Side chains at the interface of a glycosyl transferase minibinder

The surface this binder covers on its target, a bacterial family 2 glycosyl transferase, spans a helix, neighboring strands and several loops. It mixes aromatic and aliphatic side chains with acidic and basic ones. The binder has 63 residues and two helices.

Target sequence: MFQGHTISVVLPAYNEEDGLPITLRDMPGCVDEVIVVDNNSKDRTAEVARAFGAMVVTEYTQGYGAAYKAGFRAATGDIIVTMDADGTYPRTFIPVLLDVMLDEGLDFVSCDRTGHKKETSSALRLFGNWVLNQAMMILFLIRLRDSQSGMWVFRRALLEHMDLSSDGMALSEEIKIEAFTRPGVNARELPIYYRPRVGESKLNLWHDGFYNLWFLVQKRFRGLLNPQPAVHLPRLVGKAAAAPVEREIA

Starting binder sequence: QPKRPLSPEEIARLEAANQRYRAAYKEVLKYWDAGDKEGSDKYMDKVDRYLDAFEDLKRELNQ

In silico complex, binder last:
């Protein structure tokens, strides 16, 4: 619990038996619920997750978007925190991000992985990410430094107002579009300390990049035909304890 | 497991450590918003160190 709000962490996982222990150990004490979404793994992912006390949800539909949505349906906290199960996202930043969220009355936080880390990506990957960022700016007027980040902090109540249709990698873009373009939603990007995975396997950059870009075009045209109404949520209020540090010792 | 009660001195140590990394993150945001990557990275390194120190203090005090 953080300043009177319950916190759910949602972790999509596919074959992450090695990354899960790194991600799950020393989870901040303010976290009330850890949900690992096993995306039909072939290794010991679910078994490892349970051993760390996580609630395991199995999603048989393959894809990060399908896994996130399954985790969101299972979450019960007032605030949802997402991250990948590979140990690359800083769990120690959860209280820092929550503090800014409550101080500024934010409903949604998207994390920028590029604000601190040393660059290790290929030129092709950097160009592809630049193309997707430009598409987000042109189609939706969203100015993000990292449109592809998987670390988000948001009010669970937003989910009933969001149209999240993607089952694939494009969900990372879709949720940011829903949060940053929706009237009445207070959304912000915040930097994090990010440690990229060493020895990353090859990805199908052309296939995934094309589908992500095509998804943005489709989402833009759907939005022109079906405008979404404003969201009206009461501002989150942080409660100061008599000894504030006792509130933060989670 | 319930946390043990803390003395006023132990609370003050934890509050000082907590404020230290939070203040450093405010500096990160100042430079990050300005587009100053060097300044942002410098203060992010401080946030990382101060978070580690805060977590170490919590362990020392069984918190």
């Amino acid at each position: 619990m953080f300043q009177g709000h319950t916190i759910s962490v949602v972790l999509p996982a596919y074959n992450e038996e090695d990354g899960l222990p790194i991600t799950l150990r020393d989870m901040p004490g303010c976290v009330d619920e850890v949900i690992v979404v096993d995306n039909n793994s072939k290794d010991r992912t679910a078994e490892v997750a349970r051993a760390f006390g996580a609630m395991v949800v199995t999603e048989y539909t393959q894809g990060y978007g399908a896994a996130y949505k399954a985790g969101f349906r299972a979450a019960t906290g007032d605030i949802i925190v997402t991250m990948d199960a590979d140990g690359t996202y800083p769990r120690t930043f959860i209280p820092v991000l929550l503090d800014v969220m409550l101080d500024e009355g934010l409903d949604f936080v998207s994390c920028d992985r590029t604000g601190h880390k040393k660059e290790t990506s290929s030129a092709l990957r950097l160009f592809g990410n630049w193309v997707l960022n430009q598409a987000m700016m042109i189609l939706f007027l969203i100015r993000l430094r990292d449109s592809q980040s998987g670390m988000w902090v948001f009010r669970r109540a937003l989910l009933e107002h969001m149209d999240l249709s993607s089952d694939g990698m494009a969900l990372s873009e879709e949720i940011k579009i829903e949060a940053f373009t929706r009237p009445g939603v207070n959304a912000r990007e915040l930097p994090i300390y990010y440690r990229p995975r060493v020895g990353e396997s090859k990805l199908n950059l052309w296939h995934d990049g094309f589908y992500n870009l095509w998804f943005l075009v489709q989402k833009r045209f759907r939005g022109l035909l079906n405008p979404q109404p404003a969201v009206h949520l009461p501002r989150l209020v942080g409660k100061a304890a008599a000894a504030p540090v006792e509130r933060e010792i989670a | 497991q319930p946390k043990r009660p803390l003395s006023p001195e132990e609370i003050a140590r934890l509050e000082a450590a907590n404020q230290r990394y939070r203040a450093a993150y405010k500096e990160v945001l100042k430079y990050w918003d300005a587009g100053d990557k060097e300044g942002s990275d410098k203060y992010m390194d401080k946030v990382d160190r101060y978070l580690d120190a805060f977590e170490d203090l919590k362990r020392e005090l069984n918190q």

All structures and outcomes here are computed predictions, and none is an experimental measurement. Each variant is made from and compared with the current lead, which is initially the starting binder.

The first variant combines D33S and K37L, and predicted affinity is about the same. Serine gives up the salt bridge from binder D33 to target R188, while position 37 only grazes the target as either lysine or leucine. The bridge appears dispensable, and neither substitution is kept.

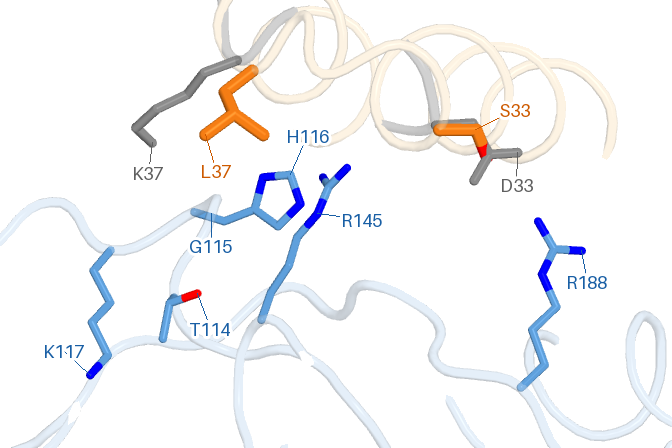
D33S and K37L near target G115, R145 and R188, with old side chains in gray, new ones in orange and target residues in blue. Each close-up shows one of several predicted models, with close polar atoms joined by dashes; the text counts only contacts that most of the models share.

R22K with D48L is predicted to bind more tightly. In the first helix, lysine preserves arginine's salt bridges to target D99 and E248. In the second, leucine gives up a bridge to target R195 but rests against target F93 as well as Y193. A nonpolar side chain plausibly suits these aromatic rings, although the two substitutions cannot be judged separately. This variant becomes the current lead.

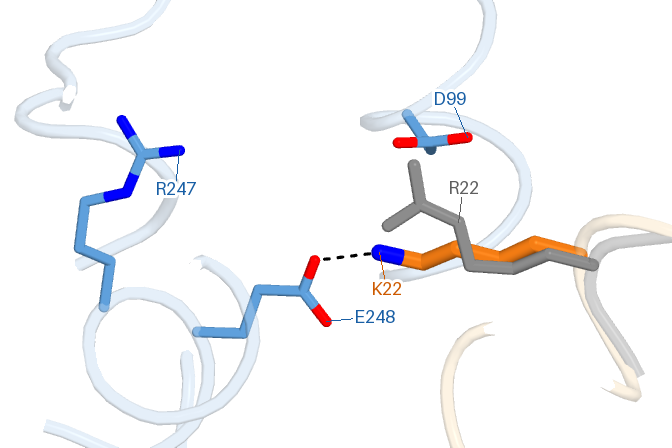
R22K beside target D99, R247 and E248.

With K37N and L51V, predicted affinity decreases, and the lead stands. Binder position 37 remains peripheral, while the shorter valine at 51 leaves target F93 and touches T92 instead. Binder L29 also loses contact with target V100 and L190, so poorer hydrophobic coverage may be the cause.

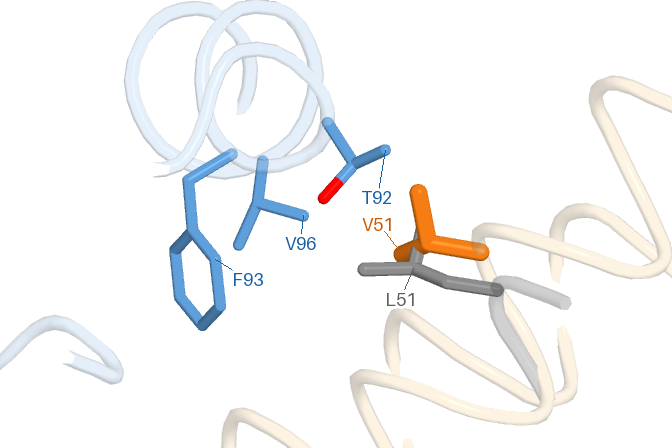
L51V with target T92, F93 and V96.

The variant carrying K3Q and Y25Q is expected to be a weaker binder and is set aside. Binder Y25 lies among target F93, V96, V100 and P191 and hydrogen bonds to the P191 backbone. Glutamine keeps only the valine contacts, probably a poor substitute for the broad ring. K3Q also removes a hydrogen bond to the backbone of target I249, so either change could contribute.

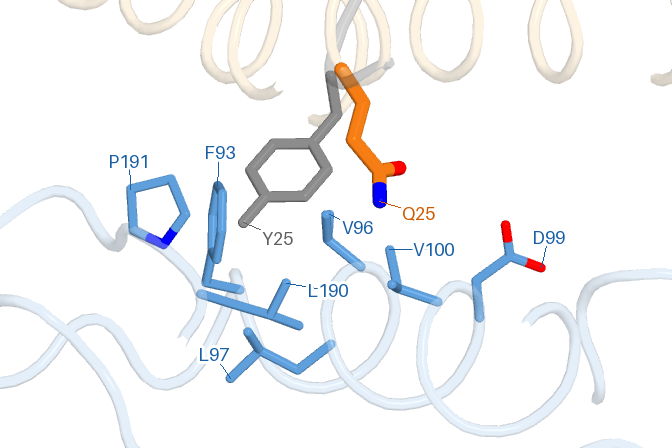
Y25Q among target F93, V96, V100 and P191.

Pairing W32R with E55Y is predicted to be advantageous. Arginine stays against target P191, as tryptophan does, and adds salt bridges to target D112 and E189, which may offset the nearby positive charge of target R145. At binder position 55, tyrosine reaches target T92, where glutamate has no lasting contact. Either gain could matter, and both substitutions enter the current lead.

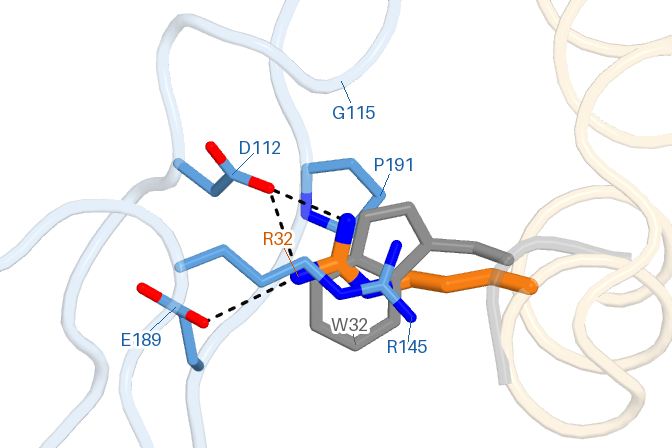
W32R with target D112, R145, E189 and P191.

L48M together with Y55Q is predicted to bind more weakly. Methionine touches target F93 and Y193 just as leucine does, but glutamine loses tyrosine's contact with target T92. That loss is the more visible explanation, though methionine's greater flexibility could also carry a cost. The lead keeps L48 and Y55.

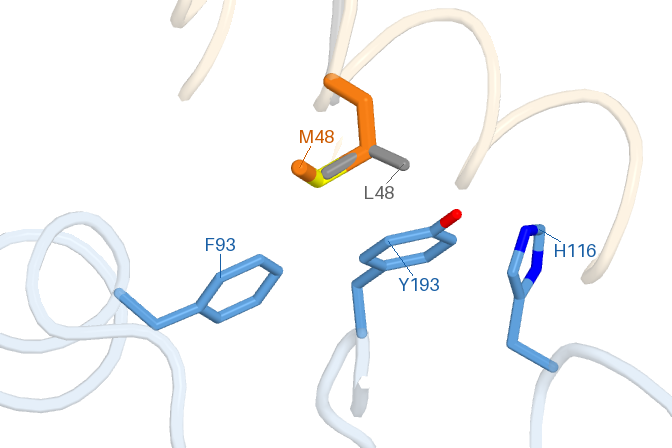
L48M beside target F93, H116 and Y193.

For D33E plus M44R, predicted affinity decreases, and neither is retained. Glutamate preserves the salt bridge to target R188. Binder M44 nestles among target F93, H116, P191 and I192, whereas arginine leaves them for Y193. A charged group is probably hard to accommodate in this largely nonpolar site.

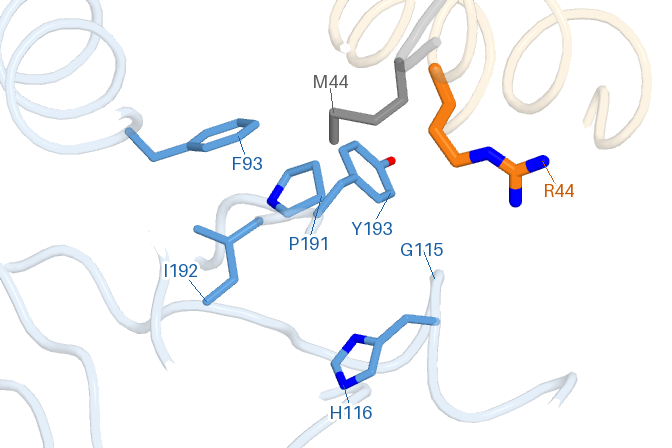
M44R with target F93, H116, P191, I192 and Y193.

D45T alone is predicted to be tolerated, with no clear change in binding. Threonine drops the hydrogen bond from the binder's second helix to target H116 and forms nothing lasting in its place. The bond seems to add little, perhaps because water can satisfy the same groups. The lead keeps D45.

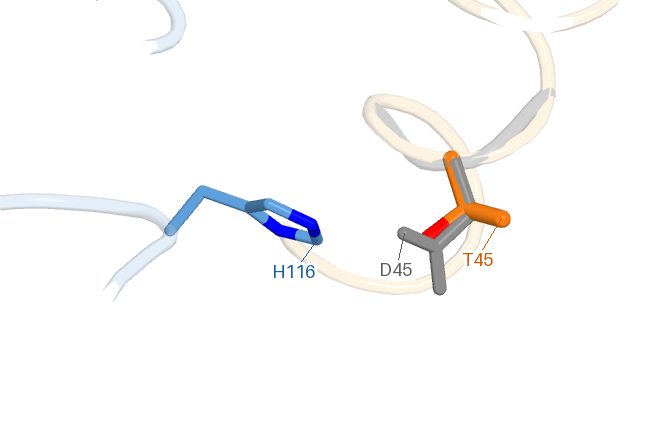
D45T near target H116.

K3L leaves predicted affinity essentially unchanged and is not adopted. In the current lead, this binder loop residue only brushes target A250, and leucine does the same. With so little contact, its charge seems unimportant.

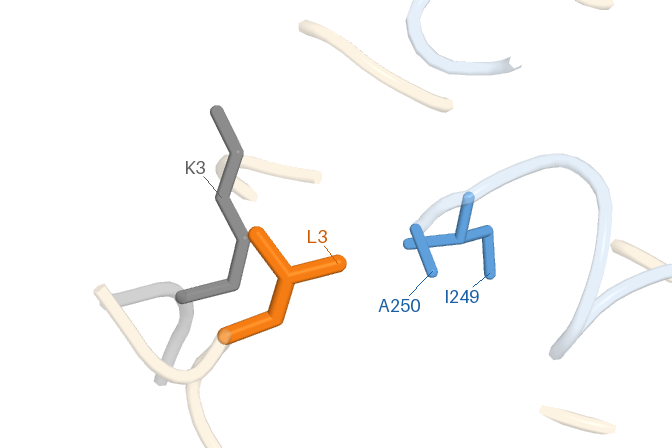
K3L near target I249 and A250.

The combination of L29E and L48A is predicted to be severely damaging. Binder L29 covers target V100, L190 and P191. Glutamate abandons these contacts and, despite a salt bridge to target R188, sits near the like charge of target E104. Alanine at 48 still touches target Y193 but no longer reaches F93. Removing nonpolar contact from both helices likely explains the large drop, and both leucines stay in the lead.

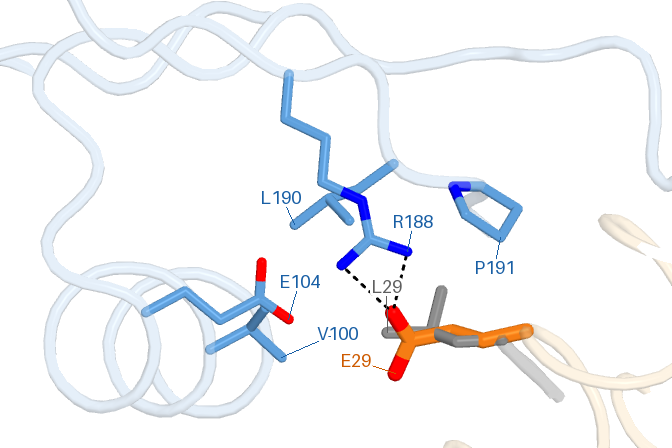
L29E with target V100, E104, R188, L190 and P191.

Y25K and K58E give a variant expected to bind more weakly, so the lead is unchanged. Lysine at 25 exchanges tyrosine's hydrophobic contacts and backbone hydrogen bond for a salt bridge to target D103. Glutamate at 58 loses its predecessor's hold on target I249. The binder also sits differently on the target, which makes blame hard to assign but suggests that the lost contacts help position it.

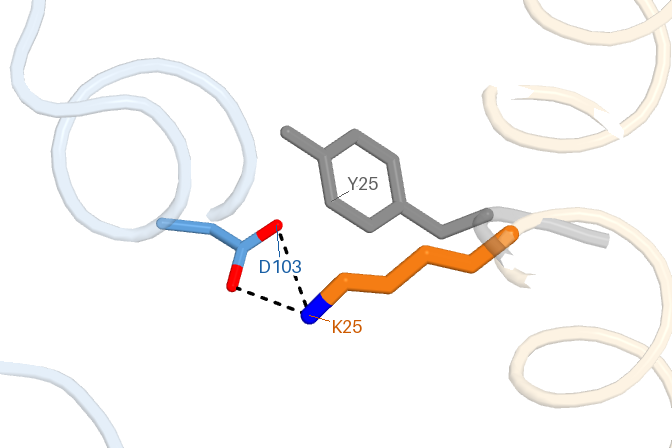
Y25K near target D103, with the old binder superimposed on the new pose.

When L6D and S40T are introduced, predicted affinity decreases, and both are dropped. Binder L6 has no persistent target contact, but aspartate puts a negative charge near target E246. Threonine at 40 loses only a glancing touch with target G115. Contacts with target V245, E248 and I249 also disappear, so repulsion may be disturbing the fit to the target's C-terminal stretch.

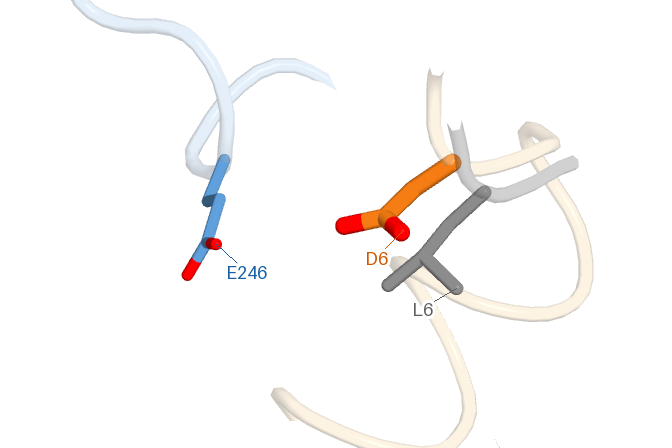
L6D near target E246.

K22Y with D41K is expected to be a weaker binder and is not carried forward. Tyrosine adds contact with target V100 and a hydrogen bond to D103, but forfeits the salt bridges to D99 and E248. Lysine at 41 largely withdraws from target H116. The new contacts apparently fail to repay the losses at one or both positions.

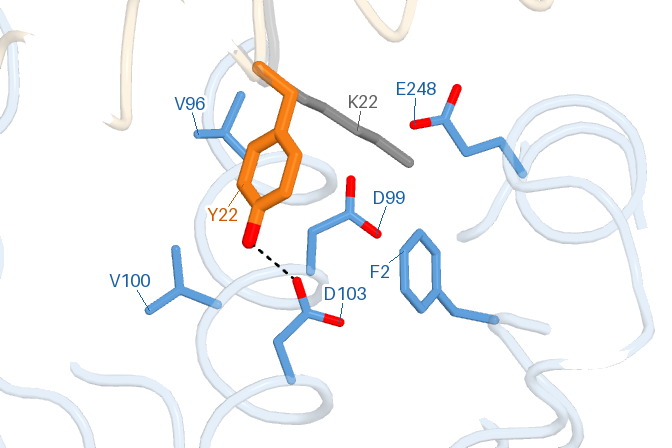
K22Y with target D99, V100, D103 and E248.

With N18R alone, predicted affinity increases. Asparagine rests against target V245, whereas arginine forms a salt bridge with target D99. Binder K22, a helical turn away, switches its bridging from target D99 and E248 to D103, and binder K37 and Y55 gain hydrogen bonds to the target backbone. The benefit plausibly comes from matching successive positive charges to the acids along the target helix. R18 joins the current lead.

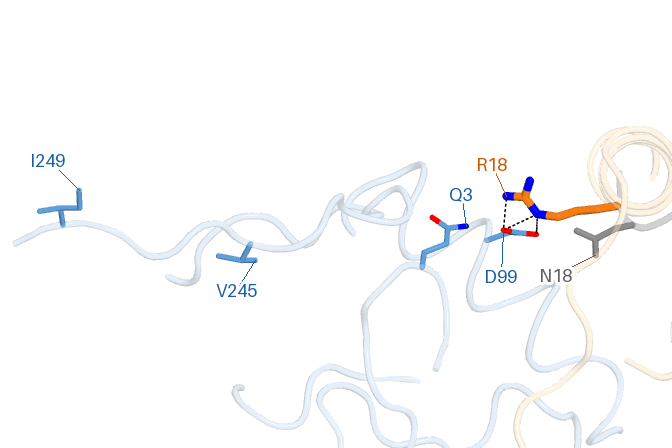
N18R with target Q3, D99, V245 and I249.

Together, R18Y and R32Y are predicted to be damaging, and the lead keeps its arginines. Tyrosine at 18 touches target P95, V245 and I249, but offers D99 a hydrogen bond in place of a salt bridge. Tyrosine at 32 likewise replaces the bridges to target D112 and E189 with a hydrogen bond to D112. The binder shifts on the surface, and lost charge pairing at either site could be responsible.

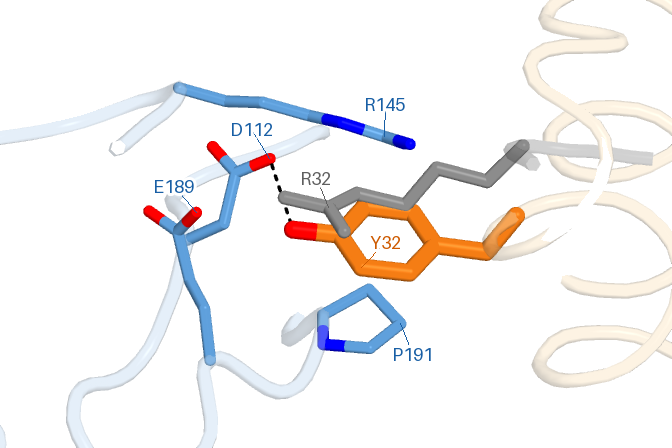
R32Y with target D112, R145, E189 and P191.

R32Y by itself is predicted to bind about as tightly as the current lead, which stays in place. The ring retains contact with target R145 and P191, and its hydrogen bond and close fit to D112 seem to compensate for the missing salt bridges. This points to R18Y, alone or in combination, as the source of the previous variant's decline.

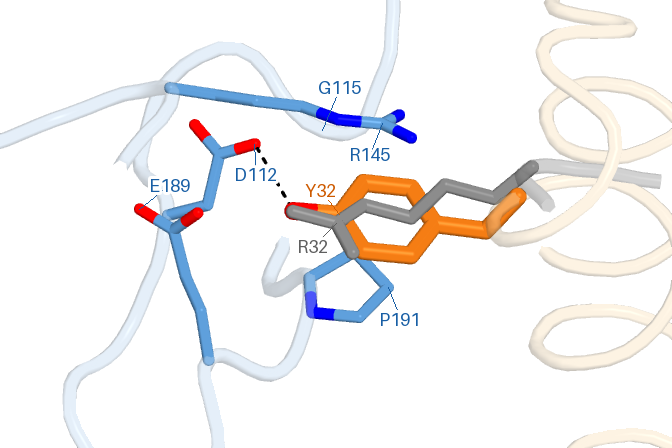
R32Y beside target D112, G115, R145, E189 and P191.

A variant with K22I and M44R is predicted to bind far more weakly and is discarded. Isoleucine still touches target D99 but cannot form a salt bridge with D103. Arginine at 44 again leaves methionine's site for target Y193, this time adding a hydrogen bond to the G115 backbone. Lost charge pairing may compound the lost hydrophobic fit, although neither substitution is tested alone.

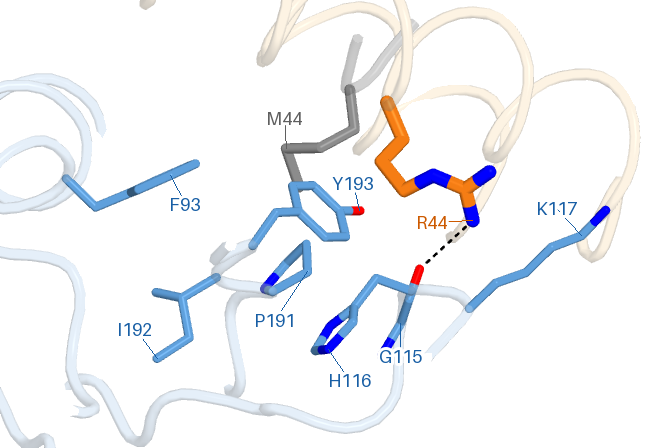
M44R with target F93, G115, H116, P191 and Y193.

The best design overall is the lead carrying N18R, R22K, W32R, D48L and E55Y. It is predicted to bind far more tightly than the starting binder, and its interface is modelled with confidence.

Final binder sequence: QPKRPLSPEEIARLEAARQRYKAAYKEVLKYRDAGDKEGSDKYMDKVLRYLDAFYDLKRELNQ

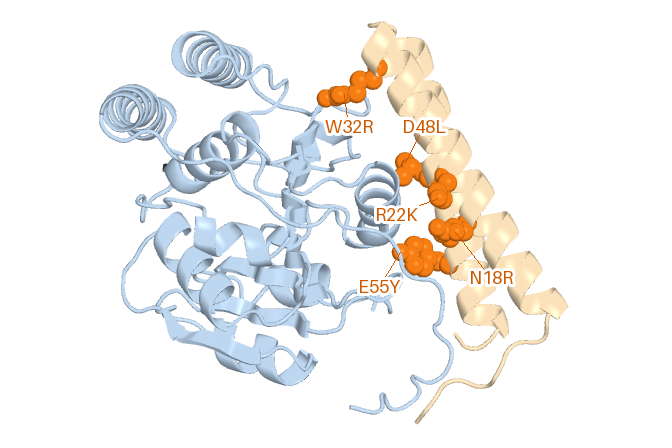
The whole final complex, with the target in pale blue, the binder in pale orange and side chains that differ from the start as orange spheres.

The predictions favor a binder that covers the nonpolar surface around target F93, V96, V100, P191 and Y193. In the binder, that means tyrosine at 25, methionine at 44 and leucines at 29, 48 and 51, with tyrosine at 55 reaching target T92. Most of these preferences come from paired substitutions, so the pattern is firmer than any single assignment.

Around that center, the predictions favor positive side chains at binder positions 18 and 22, facing target D99 and D103. Position 32 accepts arginine or tyrosine, each able to lie against target P191 while offering a polar group to D112. Binder positions 3, 33, 37 and 45 appear more forgiving. The changes to avoid are shortening or charging the central hydrophobic residues, removing the positive charge at 18 or 22, and probably placing an acid near target E246.